# Side-chain requirements for a minibinder against a carboxymuconolactone decarboxylase-like protein

The site posed a problem of mixed chemistry: a binder had to cover aromatic and sulfur-bearing side chains, accommodate charges of both signs, and meet a proline-rich loop. The target was a carboxymuconolactone decarboxylase-like domain-containing protein from Pseudomonadota, and the binder was a 71-residue helical miniprotein. All structures and outcomes described here were computed, and none was measured at the bench.

Target sequence: MQANRLRPAEISPELYSAVAKVDELTYQSTLGKALIELVKVRASQINGCAFCLNMHSKAARKAGNSEQKLYLLSAWKEAPIFTSRERAALGWTDALSRIAEIGAKDEHYSPLLAEFDEKEIVDLTLLIGLINLWNRLAIGMKYTLPNPAIDPT

Starting binder: MKLLTEEQYEEIEEIAYDVAEEYGDDFGLNEKIDEKAEEFFEKYPNTTPEAVQYDALNYFFQKAYEYYKNQ

Each candidate carried a pair of binder substitutions and was compared with the reference, the best design up to that point. The reference changed only where stated, and because substitutions came together, explanations were necessarily inferences.

## The N-terminal contacts and helix 3

The first candidate had phenylalanine in place of Tyr9 and glycine in place of Asp55. Tyr9 had hydrogen-bonded to target Arg7, and Asp55 had formed a salt bridge with it. The pair was predicted to be strongly deleterious. No reliable binding pose emerged, possibly because the arginine lost its polar partners while glycine weakened helix 3.

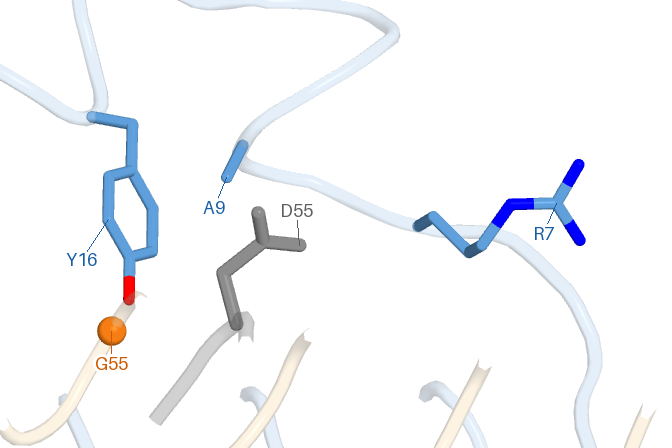
Glycine in place of Asp55 near target Arg7, Ala9 and Tyr16, with the old side chain gray, the new one orange and target residues blue. Only one of the repeated predictions is pictured each time, with dashes for its possible hydrogen bonds; some don't hold up in repeat predictions, and the text doesn't count them.

Next came tyrosine in place of Lys2, which had no stable contact, and methionine in place of Glu50. The glutamate had paired with target Lys40 but lay near the acidic Asp23 and Glu37. These substitutions were expected to help, and the candidate became the reference. Tyr2 lay along target Ser17, Ala20 and Lys21 and hydrogen-bonded to Glu24. Met50 kept the packing against target Tyr27, Met55 and His56, presumably without the charge repulsion.

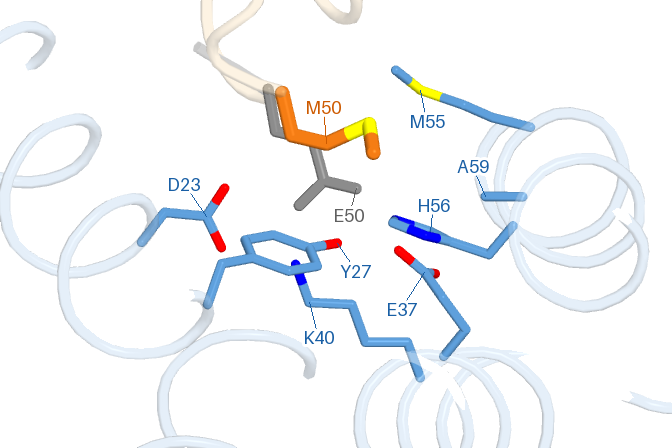
Methionine in place of Glu50, with target Asp23, Tyr27, Glu37, Lys40, Met55 and His56.

Isoleucine in place of the new Tyr2 was combined with histidine in place of Tyr68, which had rested on target Pro148. The prediction was deleterious. His68 still met the proline, but Ile2 reached only target Ala20, suggesting that the tyrosine's long ring and hydroxyl had been useful.

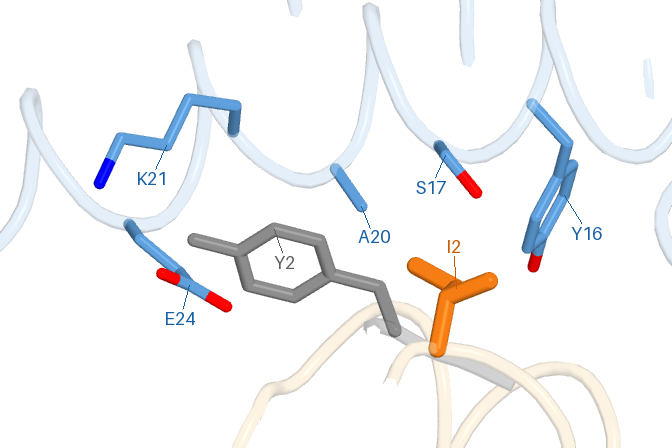
Isoleucine in place of Tyr2, beside target Ser17, Ala20, Lys21 and Glu24.

Another candidate put tryptophan in place of Leu3, which had touched target Ala9 and Pro13, and glutamine in place of Phe61, which had covered target Leu145 and Pro146. This was expected to hurt. Trp3 left the leucine's site and only grazed target Ser17. Gln61 kept its neighbours and added target Phe51, but a polar amide probably suited that nonpolar surface poorly.

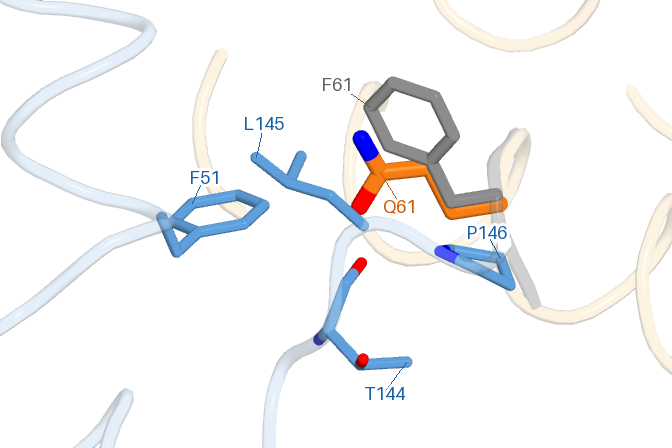
Glutamine in place of Phe61, among target Phe51, Leu145 and Pro146.

## Helix 2 and the basic residues of the target

Tryptophan in place of Asp25, at the fringe of target Pro148 and Ala149, accompanied glutamine in place of Asp34, the salt-bridge partner of target Lys58. The combination was predicted to be neutral. Trp25 packed against target Pro146 and Pro148, and Gln34 hydrogen-bonded to target Asn54 and Lys58. These gains may have been offset by losing the salt bridge and Tyr68's contact with target Pro148.

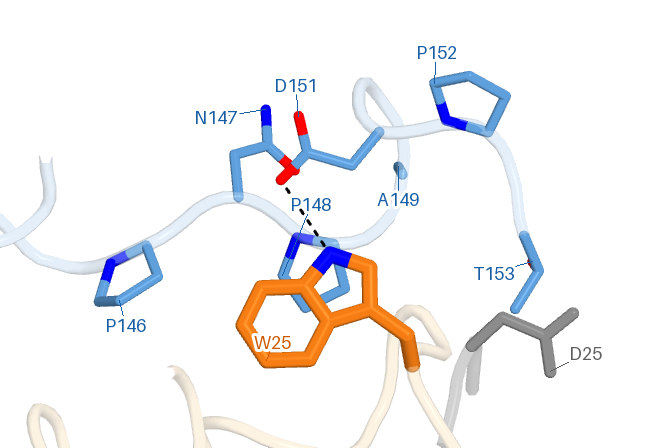
Tryptophan in place of Asp25, along the target loop containing Pro146, Pro148 and Ala149.

Glu38 had paired with target Lys62, and Tyr59 had lain against target Arg7. With glutamine in place of Glu38 and aspartate in place of Tyr59, the design was expected to suffer badly. Its pose shifted, and although Asp59 bridged to the arginine, Gln38 scarcely reached the lysine. The missing charge at position 38 was a plausible cause.

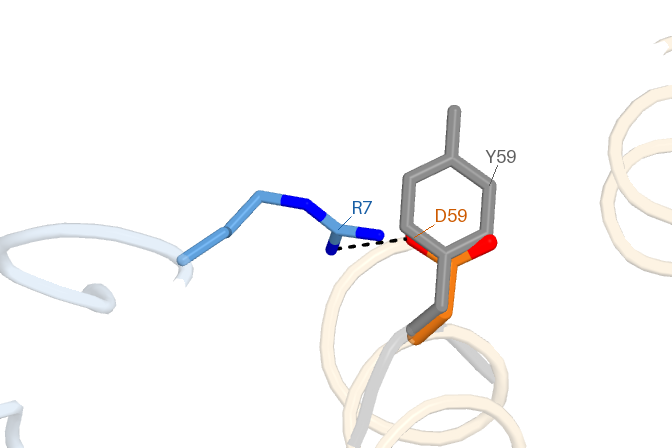
Aspartate in place of Tyr59, next to target Arg7.

## The central face and its borders

Leucine in place of Tyr54 altered a residue surrounded by target Phe51, Cys52, Met55, His56 and Trp134. It came with glutamate in place of Asn58, which had hydrogen-bonded to target Asn4. Little net change was predicted. Leu54 lost the cysteine and histidine contacts, while Glu58 kept its hydrogen bond and added a salt bridge to target Arg7, perhaps in compensation.

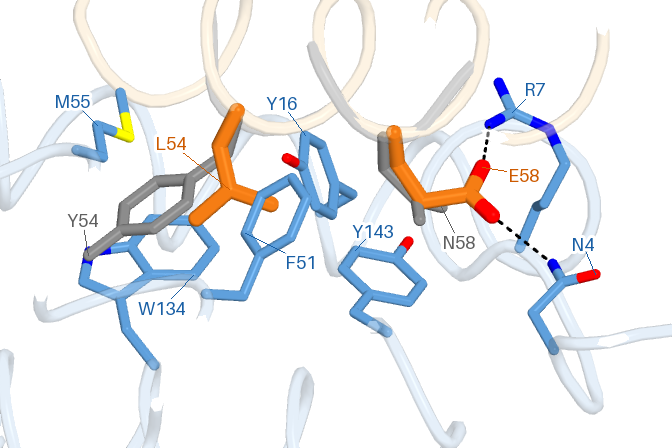
Leucine in place of Tyr54 and glutamate in place of Asn58, with target Asn4, Arg7, Phe51, Met55 and Trp134.

The following candidate had tryptophan in place of Phe27 and serine in place of Tyr65, whose rings had touched target Ala149 and Pro146, respectively. It too was predicted to be neutral. Neither new side chain made substantial contact, but binder Asn30, Asn58 and Phe61 gained contacts with the same target loop, which may have made up the difference.

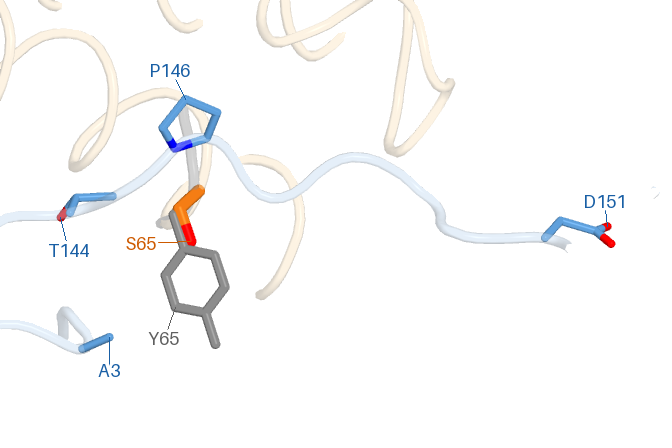
Serine in place of Tyr65, near target Thr144 and Pro146.

Phenylalanine in place of Tyr54, which had hydrogen-bonded to target His56, was paired with tyrosine in place of Phe61, on target Leu145 and Pro146. The exchange was predicted to be beneficial, and both substitutions entered the reference. Phe54 gave up the histidine but retained target Phe51, Met55 and Trp134 and reached Ala138 and Tyr143. Tyr61 added packing against target Phe51 and a hydrogen bond to Asn54. Either the repositioned ring or the new hydroxyl could have been responsible.

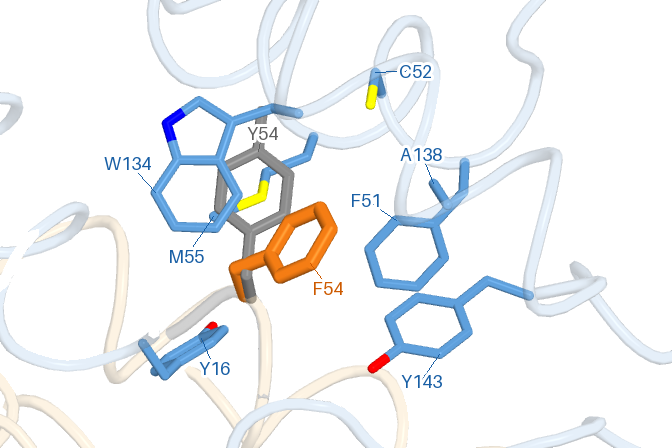
Phenylalanine in place of Tyr54, among target Phe51, Met55, Trp134, Ala138 and Tyr143.

Tyrosine in place of Asp55 and valine in place of Tyr59 changed both the salt-bridge partner of target Arg7 and a ring lying against it. The pair was expected to hurt. Both new residues touched the arginine, and Tyr55 hydrogen-bonded to target Glu10, but this apparently did not repay the lost charge pairing and Tyr9's lost packing.

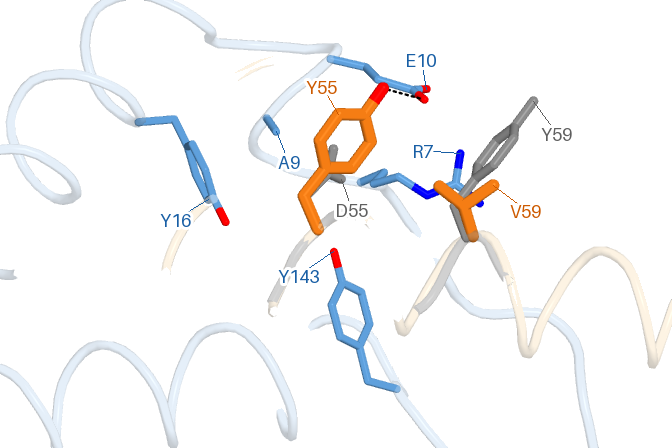
Tyrosine in place of Asp55 and valine in place of Tyr59, with target Arg7, Ala9 and Glu10.

Glutamate in place of Met50, which had packed against target Tyr27, Met55 and His56, was tested with methionine in place of the centrally placed Phe54. A deleterious effect was predicted. Glu50 regained its bridge to target Lys40 but again lay near Asp23 and Glu37, and Met54 did not reach target Ala138. Renewed repulsion and looser packing were both possible causes.

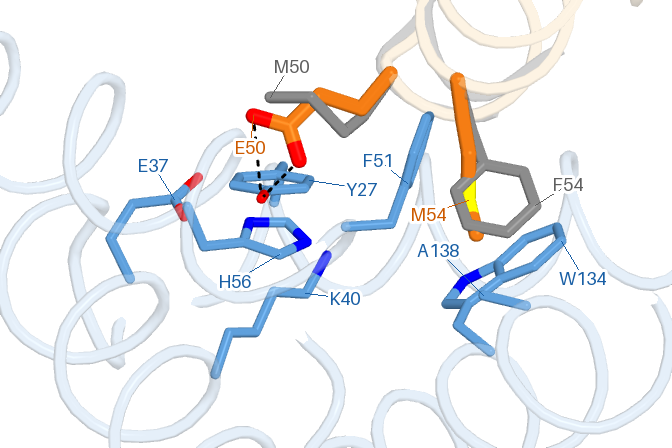
Methionine in place of Phe54 and glutamate in place of Met50, with target Tyr27, Glu37, Lys40, Phe51 and Trp134.

Glycine in place of Asn30, which had hydrogen-bonded to the backbone of target Pro146, came with glutamate in place of Tyr59, beside target Arg7. The outcome was predicted to be neutral. Gly30 made only slight contact, and Glu59 paired with the arginine as Tyr9 and Asp55 let go. One acid seemed able to stand in for another here.

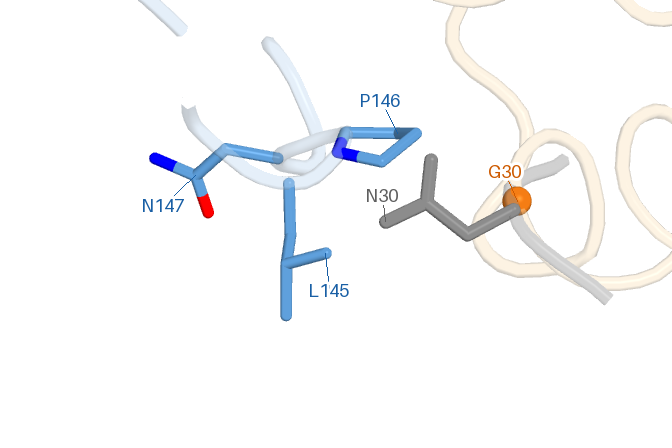
Glycine in place of Asn30, beside target Leu145, Pro146 and Asn147.

Histidine in place of Glu38, the partner of target Lys62, was combined with valine in place of Ala51, which had sat against target Ala20 and Trp134. This candidate was expected to hurt binding severely. His38 hardly touched the lysine. Val51 additionally met target Asp23, and Tyr2 lost its hydrogen bond to target Glu24, so crowding may have compounded the lost salt bridge.

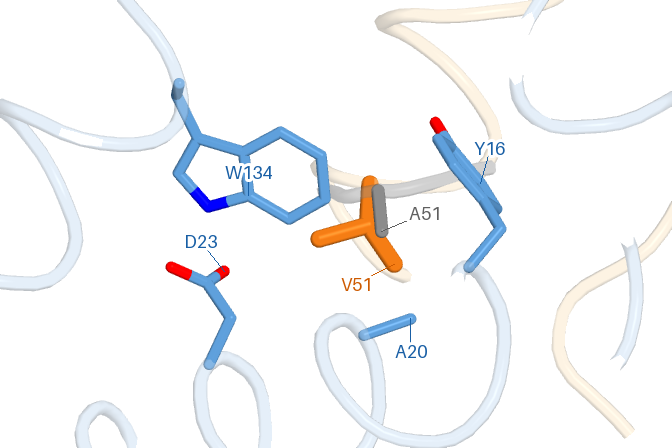
Valine in place of Ala51, among target Tyr16, Ala20, Asp23 and Trp134.

Phenylalanine in place of Leu3, on target Ala9 and Pro13, accompanied arginine in place of Asp55, opposite target Arg7. The prediction was strongly deleterious. Phe3 found no lasting contact. Arg55 bridged to target Glu10 but brought positive charge close to Arg7, which probably explained why Tyr9 and Tyr59 both lost touch with that residue.

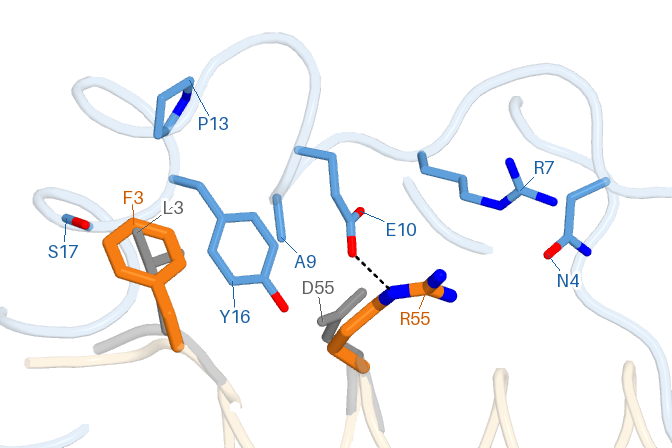
Arginine in place of Asp55 and phenylalanine in place of Leu3, with target Arg7, Ala9, Glu10 and Pro13.

Serine in place of Leu57, on target Phe51, and alanine in place of Tyr65, on target Met1 and Pro146, shortened two side chains of helix 3. No appreciable effect was expected. Ser57 still touched the phenylalanine and Ala65 the methionine, suggesting that bulk was dispensable at these positions.

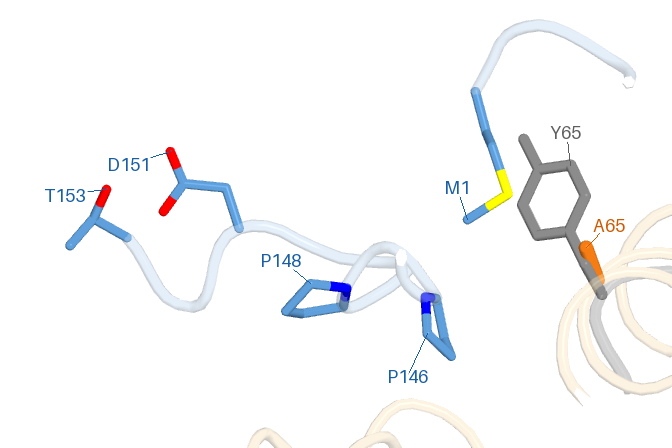
Alanine in place of Tyr65, near target Met1, Pro146 and Pro148.

## Positions facing the target's Phe51–Lys58 helix

Glutamate in place of Asp34 lengthened the partner of target Lys58, while methionine in place of Lys69 changed a residue without a persistent contact. The pair was predicted to be beneficial and was carried into the reference. Glu34 kept the salt bridge, packed along the lysine and hydrogen-bonded to target Asn54, whereas Met69 only brushed target Pro152. The acid's longer reach was the likelier explanation, though it was never tested alone.

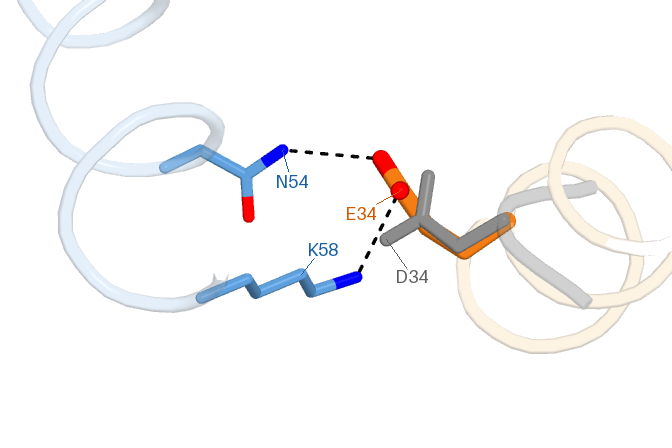
Glutamate in place of Asp34, with target Asn54 and Lys58.

Tryptophan in place of that Glu34, which had engaged target Asn54 and Lys58, came with valine in place of Pro49, at the edge of target Glu24. These were expected to hurt. Val49 remained peripheral, and Trp34 packed against target Met55 and Lys58, evidently a poor exchange for the glutamate's polar bonds.

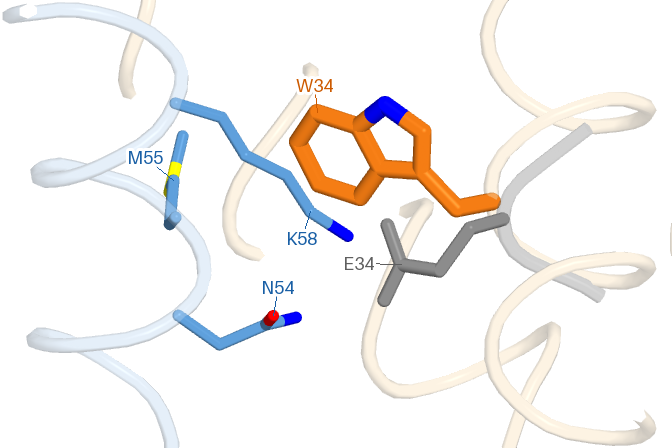
Tryptophan in place of Glu34, beside target Asn54, Met55 and Lys58.

Arginine in place of Phe54, in the pocket lined by target Phe51, Met55 and Trp134, was paired with tyrosine in place of Gln62, which had hydrogen-bonded to the backbone of target Asn4. The candidate was predicted to be neutral. Arg54 kept those pocket contacts and hydrogen-bonded to target His56, despite lying near Lys40. Tyr62 only packed against the asparagine, and Tyr9 and Asp55 released target Arg7. The contacts did not explain this tolerance.

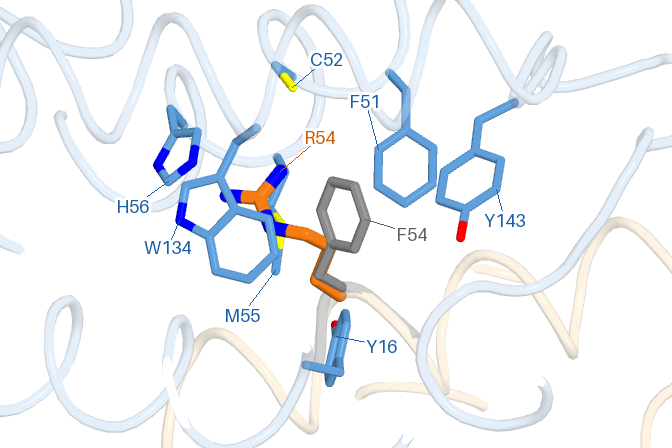
Arginine in place of Phe54, among target Phe51, Met55, His56 and Trp134.

## The interface as a whole

The best design carried Tyr2, Glu34, Met50, Phe54, Tyr61 and Met69. It was predicted to bind far better than the starting design, with a confidently modelled interface.

Final binder: MYLLTEEQYEEIEEIAYDVAEEYGDDFGLNEKIEEKAEEFFEKYPNTTPMAVQFDALNYFYQKAYEYYMNQ

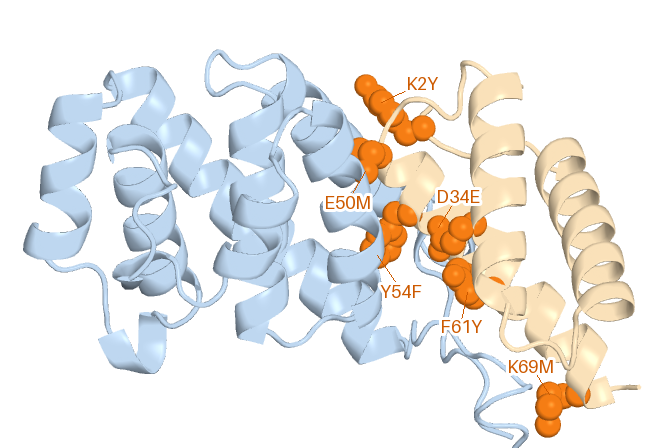
The final complex, with the target pale blue, the binder pale orange and side chains differing from the start as orange spheres.

The predictions favored a nonpolar centre on helix 3. This comprised an uncharged Met50 beside the target's acidic residues, a small Ala51, and Phe54 against target Phe51, Met55 and Trp134, although leucine and arginine were also accommodated at position 54. Aromatic side chains were preferred at position 61, over target Leu145 and Pro146, and at position 2, where tyrosine reached target Glu24.

Around this centre, the predictions favored acids facing the target's basic residues: Glu34 for Lys58, Glu38 for Lys62, and Asp55 for Arg7. Positions 57 and 65 tolerated small residues. Subject to the uncertainty of paired substitutions, they argued against replacing Glu38 or Asp55, returning an acid to position 50, enlarging Ala51, or placing bulky aromatics at positions 3 and 34.